# A nanobody on a mixed surface: pairing with a strand, reaching over a helix

The target is a PqqD family protein from Bacteroidales, and the binder is a nanobody, a single antibody domain that makes contact mainly through three loops, CDR1, CDR2 and CDR3. The site poses two chemical problems at once. One part is a strand with exposed backbone, which asks for orderly hydrogen bonding. Beside it lies a helix carrying greasy side chains among acids and a lysine, which asks for both nonpolar contact and well-placed charge. The structures and the verdicts on binding below are all computed predictions; nothing here has been measured at the bench.

Target sequence: MVRLDGFLFLKYEIIMRINTKFKLRDIAGETIIVNQGTPEADLTRIISLNTSARLLWNELSDKDFLIEDAAEILMEHYSVSEETAKKDATVWVDALKKCGIISAD

Starting nanobody sequence: QVQLVESGGGLVQAGGSLRLSCGASGTTFPIFEMGWYRQASGKQRELVASIIDPAVSIYADSVKGRFTISRDNAKNTVYLQMNSLKPEDTAVYYCKAEIRAGGGSYDYWGQGTQVTVSS

Structure prediction before any mutation:
Amino acid sequence: MVRLDGFLFLKYEIIMRINTKFKLRDIAGETIIVNQGTPEADLTRIISLNTSARLLWNELSDKDFLIEDAAEILMEHYSVSEETAKKDATVWVDALKKCGIISAD
Amino acid sequence: QVQLVESGGGLVQAGGSLRLSCGASGTTFPIFEMGWYRQASGKQRELVASIIDPAVSIYADSVKGRFTISRDNAKNTVYLQMNSLKPEDTAVYYCKAEIRAGGGSYDYWGQGTQVTVSS
Repeated sequence: MVRLDGFLFLKYEIIMRINTKFKLRDIAGETIIVNQGTPEADLTRIISLNTSARLLWNELSDKDFLIEDAAEILMEHYSVSEETAKKDATVWVDALKKCGIISAD
Repeated sequence: QVQLVESGGGLVQAGGSLRLSCGASGTTFPIFEMGWYRQASGKQRELVASIIDPAVSIYADSVKGRFTISRDNAKNTVYLQMNSLKPEDTAVYYCKAEIRAGGGSYDYWGQGTQVTVSS
């Protein structure tokens, strides 16, 4: 049902997944994302993750997940508020979506 | 109204180092991405490095290991530490910021700072 007096949309949960063709490699203390299917040709760029971004990857890489799942992981490992965790999780998801690494439905 | 001001460019010998800084002012909205692009004479502007909080860093293959991007969110300032500079790094370096506000995304550019690496 759609109302005209405002934007009332059916809220659907966006289920996300890290595309399985991407893997992490640790090189000289840095965590780098590599494309498993095409080891060289697709990457003119190197994407590096810090410690918290790597944690989220390692916890979620084999799962379908929601923003809430990522935020919960951050709260379990860091002294951050729920508001901060959701903000940071959203930024992590958006960054990896921009890079073509996370897909949504 | 949003302004990006670059500093730290100049002339340096090959093998040397420079540190670029770019401060963003004129916004209260979060800056999603800050980064550096460069344009050598007669070439297209290309990504050098960018950073998205929480600390997802993106580097051109040609600079990874030599350049390090970092960000001070309290000052809305991005830095590019450039080590082991080569003559092919000679270019105008531009700061870019992507600001997200009201469901939209807006890109802003600085005026550029010259980096010249002599052989």

Residues are numbered sequentially along each chain, so the nanobody numbers are not those of a standard antibody scheme.

## The starting interface

In the starting model, CDR2 lies along the target strand. The binder's Ser57, Tyr59 and Asp61 make backbone-to-backbone hydrogen bonds with the target's Ser48, Ile46 and Thr44, and Ala55 does the same with Asn50 in the adjoining loop. Binder Ile58 sits against the target's Arg45, Ile47 and Cys99.

Toward the helix, binder Ile52 touches Ala95 and Pro54 touches Val91. CDR1 supplies Phe32, which lies against the target's Asp94, and Glu33, which forms a salt bridge with Lys98. CDR3 adds two more charge pairs: binder Glu98 with the target's Lys98, and binder Arg100 with Asp94.

## The CDR2 tip and the strand

The first design carries two replacements, P54K at the tip of CDR2 and E98F in CDR3. Together they are predicted to be very harmful, and the running best remains the starting nanobody. Pro54 had touched the target's Val91, and Glu98 had paired with Lys98. With Lys54 and Phe98 in their place, the model finds no reliable placement for the binder, so no new contacts can be read. One plausible factor is that phenylalanine cannot replace glutamate's negative charge opposite a lysine, but the two replacements are not separated.

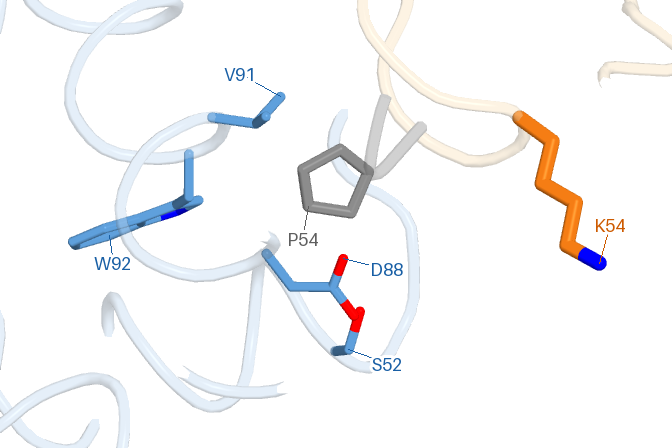
Close-up of P54K laid onto the earlier design's pose, with the old side chain gray, the new one orange, and the target's Ser52, Asp88, Val91 and Trp92 blue. These views use one predicted model apiece and draw its polar contacts as dashes; the description keeps to bonds found in a majority of the models.

The next design combines P54N and S57M, both in CDR2. Its predicted affinity increases, and it becomes the running best. Asn54 gives up proline's contact with Val91, but its backbone now hydrogen-bonds to the target's Asn50. Met57 keeps the backbone pairing with Ser48 that Ser57 had. Elsewhere, binder Leu47 loses its contact with Arg45, and binder Asp53 now lies near the target's Asp88, an unfavorable meeting of two negative charges. The gain may owe something to the new hydrogen bond, since proline's backbone is limited in forming them; how much each replacement contributes is unknown.

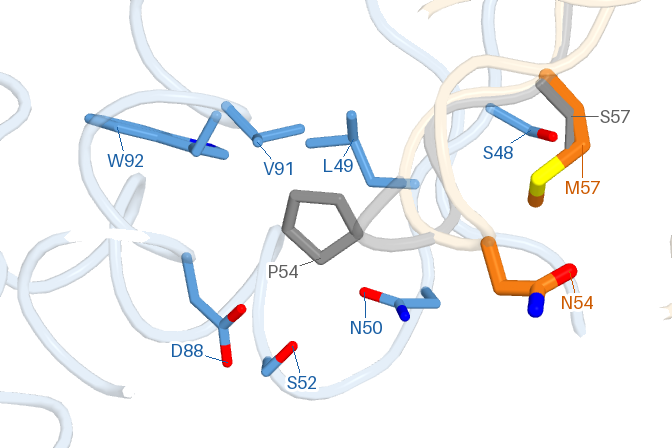
Close-up of P54N and S57M, with the target's Ser48, Leu49, Asn50, Ser52, Asp88, Val91 and Trp92.

A55I and I58V are then made on that running best. The pair is predicted to be harmless, with no real change in affinity, and is not carried forward. Ile55 keeps the backbone bond to the target's Asn50 and adds side-chain contact with Asn50, Val91 and Trp92. Val58 still meets Arg45 and Ile47 but no longer reaches Cys99, while binder Leu47 recovers its contact with Arg45. The larger residue at 55 and the smaller one at 58 may offset each other, though the pair cannot show this directly.

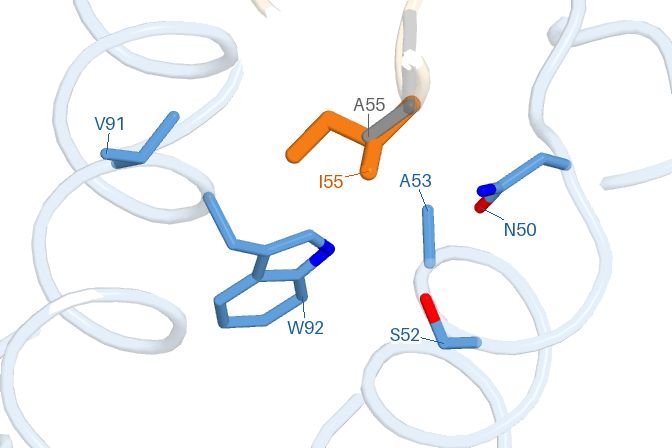
Close-up of A55I, with the target's Asn50, Ser52, Ala53, Val91 and Trp92.

## Where CDR2 meets CDR1 and CDR3

I52T and E98D come next, one in CDR2 and one in CDR3. The design is predicted to be very harmful, and the running best stands. Ile52 had rested against the target's Ala95, and Glu98 had held Lys98. The model does not settle on a dependable pose for the new version, so the fate of those contacts is unclear. Aspartate keeps the negative charge but is shorter than glutamate, and threonine is more polar than isoleucine; either change could matter.

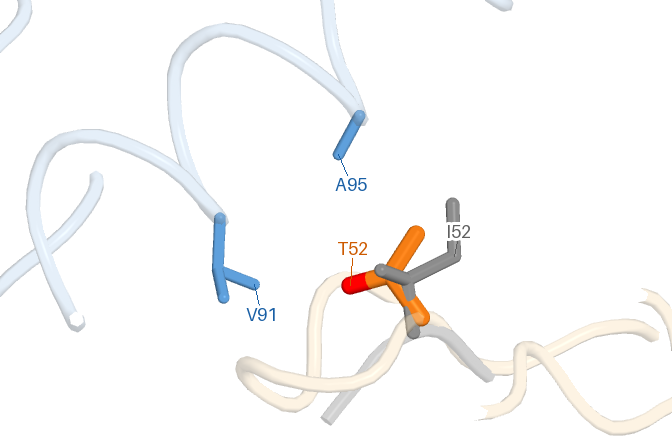
Close-up of I52T laid onto the earlier design's pose, with the target's Val91 and Ala95.

F32L in CDR1 is paired with I58L in CDR2. Predicted affinity decreases sharply, and the running best is kept. Before the change, Phe32 lay against the target's Asp94, while Ile58 touched Arg45, Ile47 and Cys99. Afterward no trustworthy interface is modelled. Leucine is still nonpolar at both positions, so greasiness alone does not seem to be enough; the lost aromatic ring at 32 and the altered branching at 58 are both candidates.

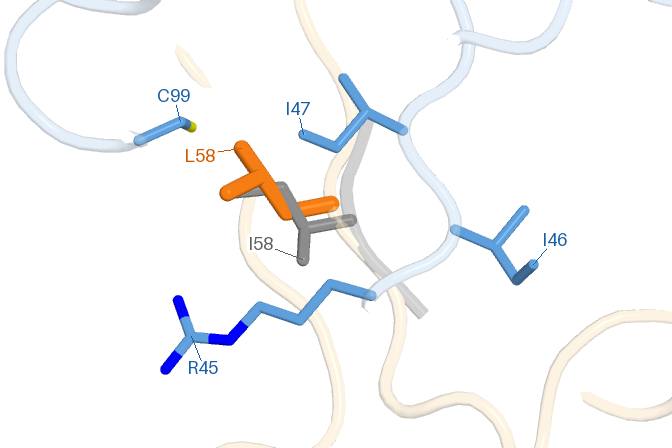
Close-up of I58L, with the target's Arg45, Ile46, Ile47 and Cys99.

I52L and A55V together are predicted to be harmful, a plain loss rather than a collapse, and they are set aside. Leu52 keeps the contact with the target's Ala95 and adds Lys98. Val55 retains the backbone bond to Asn50 and gains Trp92. Binder Asp53 even moves out of its close approach to the target's Asp88, although binder Val56 loses Leu49. On balance the contact list looks no poorer, so it does not explain the result.

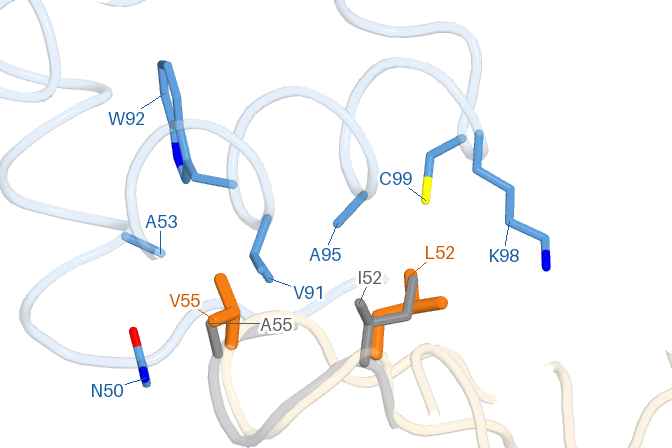
Close-up of I52L and A55V, with the target's Asn50, Ala53, Val91, Trp92, Ala95, Lys98 and Cys99.

D53G and A55L again alter the part of CDR2 that faces the helix. Predicted affinity increases, and this design becomes the running best. Asp53 had been close to the target's Asp88; Gly53 removes that charge and only grazes Val91. Leu55 preserves the backbone bond to Asn50 while its side chain reaches Val91 and Trp92, which Ala55 did not. Binder Leu47 also touches Arg45 again. Relief of the acid-acid repulsion is a reasonable inference, but the larger side chain at 55 arrives in the same step and may share the credit.

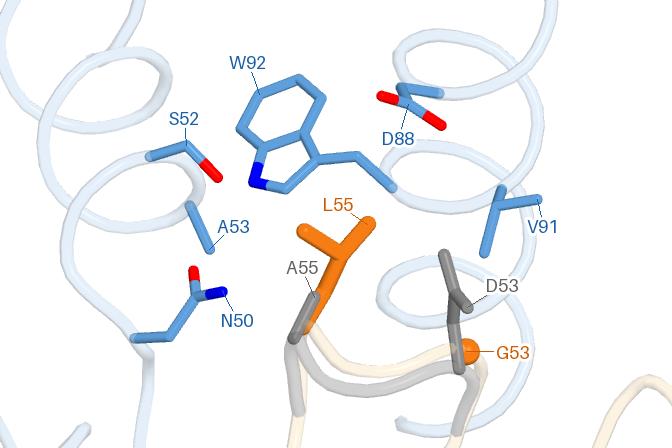
Close-up of D53G and A55L, with the target's Asn50, Ser52, Ala53, Asp88, Val91 and Trp92.

## Strand pairing, charge and the CDR2 tip

Y59S and E98R are tried on the new running best. They are predicted to be very harmful, and neither is kept. Ser59 still makes the backbone bond with the target's Ile46, as Tyr59 did. At 98 the change is starker: glutamate's salt bridge with the target's Lys98 gives way to an arginine near that same lysine. Binder Arg100 gains further contact with Asp94, but binder Lys64 loses its salt bridge with the target's Glu30. Repulsion between two positive charges is a likely contributor, though Y59S is not cleared by this pair.

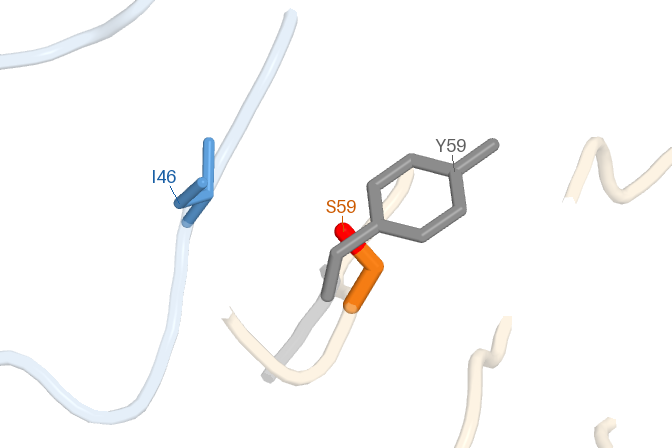
Close-up of Y59S, with the target's Ile46.

G53M and M57W both introduce larger side chains into CDR2. The pair is predicted to be harmful, and the running best does not change. Met53 makes firmer contact with the target's Val91 than Gly53 did. Trp57 keeps the backbone bond with Ser48, but its side chain shifts from Ser48 to Asn50. Binder Phe32 gains Ala95 and binder Glu33 gains contact with Lys98, whereas binder Val56 loses Ala95. With more contacts gained than lost, the list offers no clear reason for the decline.

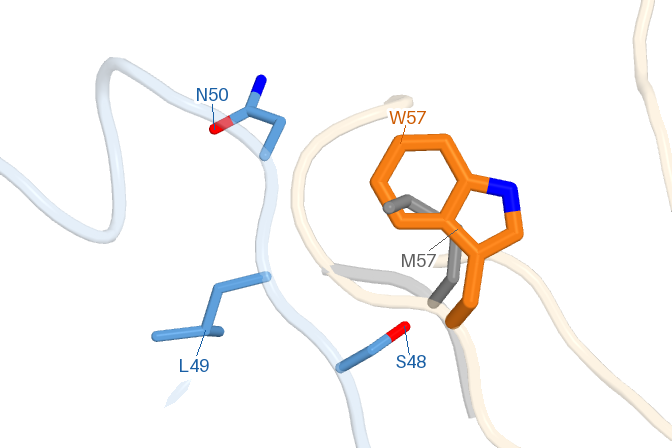
Close-up of M57W, with the target's Ser48, Leu49 and Asn50.

L55S and M57R make the same stretch more polar. They are predicted to be harmless, leaving affinity about where it was, and the running best is retained. Ser55 keeps the backbone bond to the target's Asn50 but gives up Leu55's contacts with Val91 and Trp92. Arg57 keeps the backbone bond to Ser48 without the side-chain contact Met57 had there. Since the backbone bonds survive at both positions, they may help the design tolerate the lost side-chain contact.

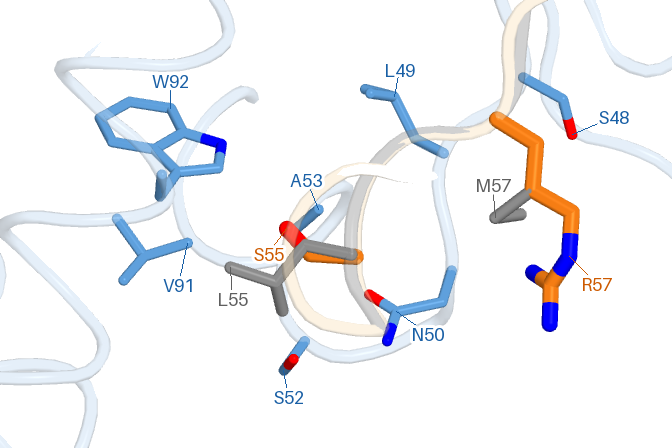
Close-up of L55S and M57R, with the target's Ser48, Leu49, Asn50, Ser52, Ala53, Val91 and Trp92.

N54V and L55V place two valines side by side. Predicted affinity is essentially unchanged, and the design is not carried forward. Val54 still hydrogen-bonds to the target's Asn50, as Asn54 did, because that bond comes from the binder's backbone. Val55 also keeps its backbone bond to Asn50, but its side chain now rests on Asn50 instead of reaching Val91 and Trp92. Binder Met57 loses its side-chain contact with Ser48. The result suggests that asparagine's side chain is not essential at 54, at least alongside this partner.

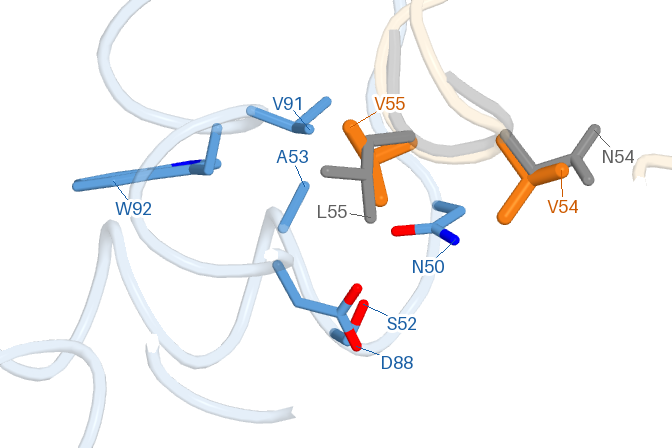
Close-up of N54V and L55V, with the target's Asn50, Ser52, Ala53, Asp88, Val91 and Trp92.

I52W and G53L add bulk facing the helix. The pair is predicted to be harmless, without a meaningful gain, so the running best stays. Trp52 spreads from the target's Ala95 to Val91, Asp94 and Lys98 as well, and Leu53 touches Asp88 and Val91. Other contacts are rearranged: binder Phe32 leaves Asp94 for Thr90 and Val91, Leu55 exchanges Trp92 for Asp88, and the salt bridge between binder Glu98 and target Lys98 disappears. The added nonpolar contact may be paying for the lost charge pair.

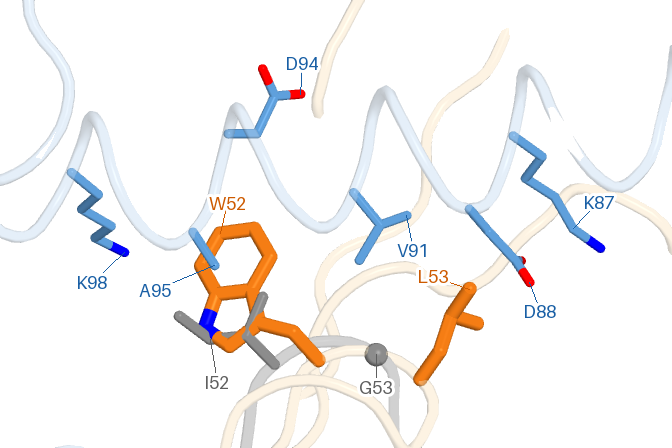
Close-up of I52W and G53L, with the target's Lys87, Asp88, Val91, Asp94, Ala95 and Lys98.

## CDR1 and the outer stretch of CDR2

E33Y in CDR1 is joined with Y59P in CDR2. Together they are predicted to be very harmful, and the running best is unchanged. Glu33 had formed a salt bridge with the target's Lys98, and Tyr59 had paired through its backbone with Ile46. The model gives no dependable arrangement for the replacements. Proline is poorly suited to strand pairing, which may account for part of the loss, but E33Y also removes a negative charge and cannot be excused.

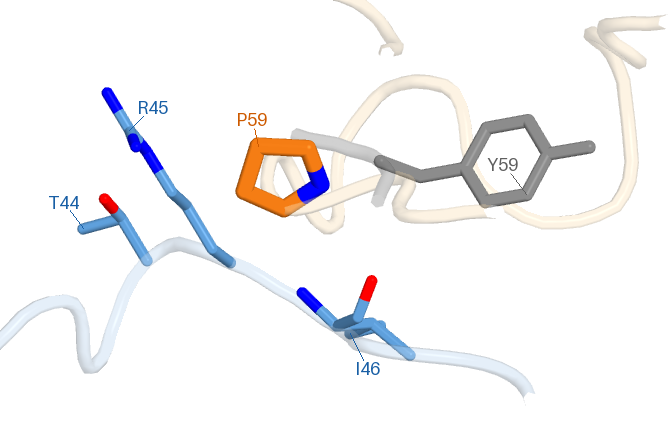
Close-up of Y59P laid onto the earlier design's pose, with the target's Thr44, Arg45 and Ile46.

F32I and M57Y follow. Predicted affinity decreases sharply, and the design is dropped. Ile32 keeps no lasting contact with the target, where Phe32 had lain against Asp94. Tyr57 maintains the backbone bond to Ser48 but loses Met57's side-chain contact with it. Loss of the aromatic ring at 32 is a plausible cause, in line with the earlier F32L pair, though tyrosine at 57 could also contribute.

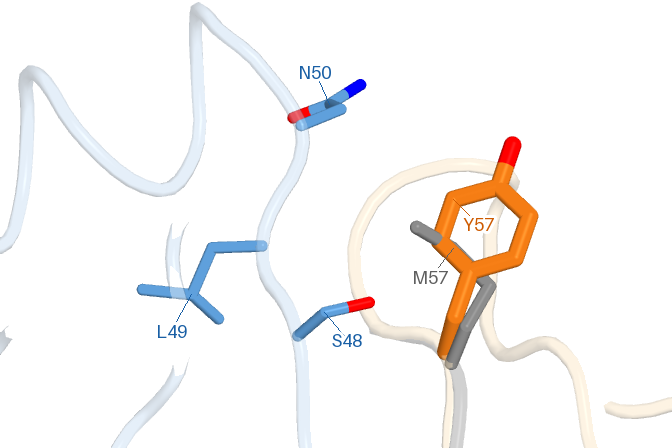
Close-up of M57Y, with the target's Ser48, Leu49 and Asn50.

L55M and Y59L are both in CDR2. The pair is predicted to be helpful, and it becomes the running best. Met55 keeps the backbone bond to the target's Asn50, and its side chain now touches Asn50, Ala53, Asp88, Val91 and Trp92, a broader reach than Leu55 had. Leu59 preserves the backbone bond to Ile46. The price is modest: binder Met57 loses contact with Ser48, and binder Lys64 loses its salt bridge with Glu30. Methionine's long, flexible side chain may suit the uneven surface around 55, but Y59L may also play a part.

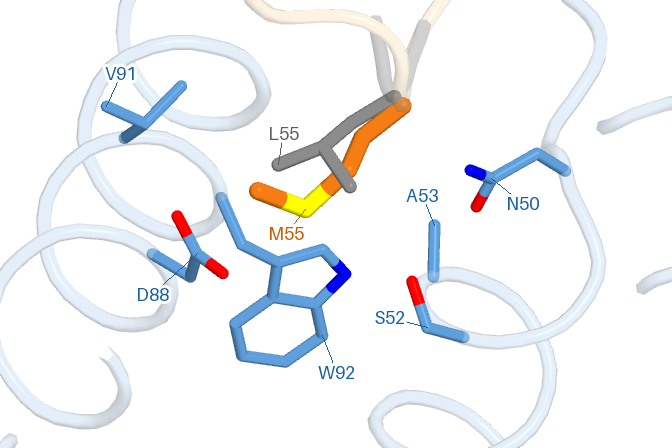
Close-up of L55M, with the target's Asn50, Ser52, Ala53, Asp88, Val91 and Trp92.

I52M and L59Q are tested on this version. They are predicted to be harmless, with affinity nearly level, and the running best stays in place. Met52 keeps Ile52's contact with the target's Ala95, and Gln59 keeps the backbone bond to Ile46. Nearby, Met55 trades side-chain contact with Asn50 for Ser52, binder Val56 gains Leu49, and Met57 loses Leu49. Retention of the main contacts at both replaced positions fits the small effect.

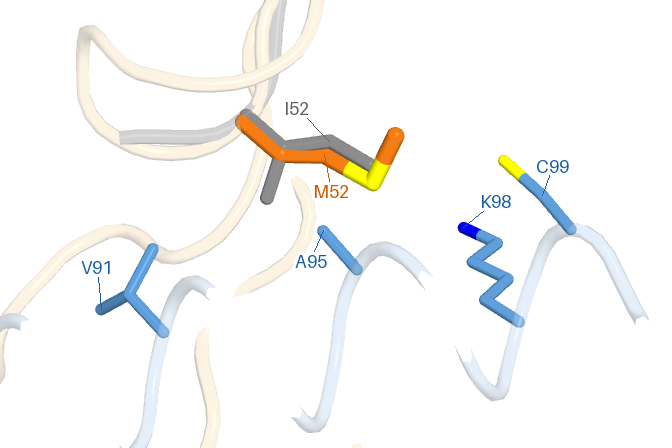
Close-up of I52M, with the target's Val91, Ala95, Lys98 and Cys99.

I52M returns, this time with M57F. Again the pair is predicted to be harmless, and it does not displace the running best. Met52 still meets the target's Ala95. Phe57 keeps the backbone bond to Ser48 but loses Met57's contact with Leu49, which binder Val56 picks up. Met55 again exchanges Asn50 for Ser52 in its side-chain contacts. Both replacements are nonpolar, which may be why this surface accepts them.

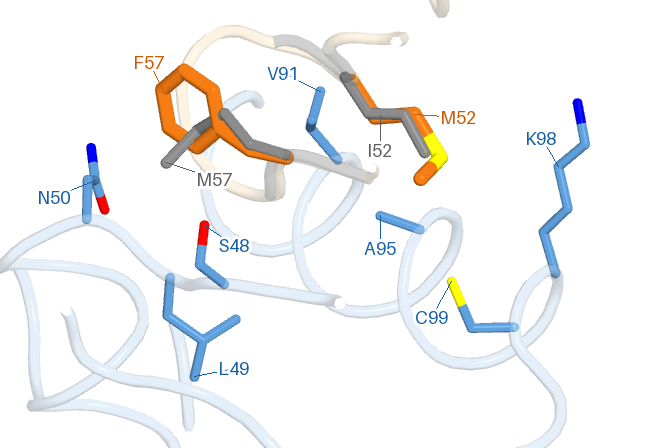
Close-up of I52M and M57F, with the target's Ser48, Leu49, Asn50, Val91, Ala95, Lys98 and Cys99.

## The complete interface

The overall best is the design that introduced L55M and Y59L. Relative to the start it carries D53G, P54N, A55M, S57M and Y59L, and its predicted affinity is far higher. Its modelled interface is confident, and it keeps the charge pairs from CDR1 and CDR3 to Lys98 and Asp94.

Best nanobody sequence: QVQLVESGGGLVQAGGSLRLSCGASGTTFPIFEMGWYRQASGKQRELVASIIGNMVMILADSVKGRFTISRDNAKNTVYLQMNSLKPEDTAVYYCKAEIRAGGGSYDYWGQGTQVTVSS

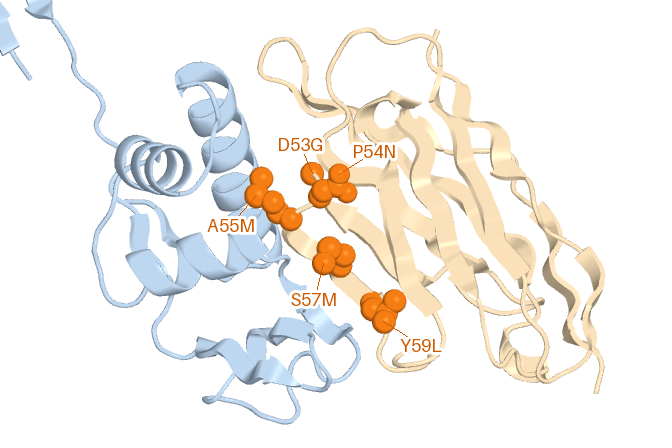
The whole complex, with the target pale blue, the binder pale orange, and the side chains that differ from the start shown as orange spheres.

## What this target wants from a binder

The predictions favor a CDR2 that pairs with the target strand through its backbone while turning nonpolar side chains toward the helix. At 55, 57 and 59, the backbone bonds persist through many side-chain changes. Methionine is the favored choice at 55, though serine, valine and isoleucine each appear in a pair that costs little. Position 57 accepts methionine, arginine or phenylalanine; tryptophan and tyrosine occur only in losing pairs. At 59, leucine and glutamine are tolerated, while proline is best avoided and serine remains in doubt.

Position 52 favors a nonpolar side chain: isoleucine, methionine and, with Leu53, tryptophan all serve, while leucine and threonine appear in pairs that lose. At 53, it seems wise to avoid an acid near the target's Asp88; glycine is the safe choice. Position 54 works through its backbone, with asparagine or valine. Isoleucine is the best-supported residue at 58, valine is tolerated, and leucine is suspect.

Around the target's Lys98 and Asp94, the predictions favor keeping Phe32, Glu33 and Glu98. Every replacement tried at these three positions belongs to a sharply losing pair, so the case for caution is strong even though no single change is isolated. The Glu98 salt bridge is not an absolute requirement, since its loss was tolerated when Trp52 and Leu53 added contact. Arg100 pairs sensibly with Asp94, but it was never replaced, so its importance remains an inference.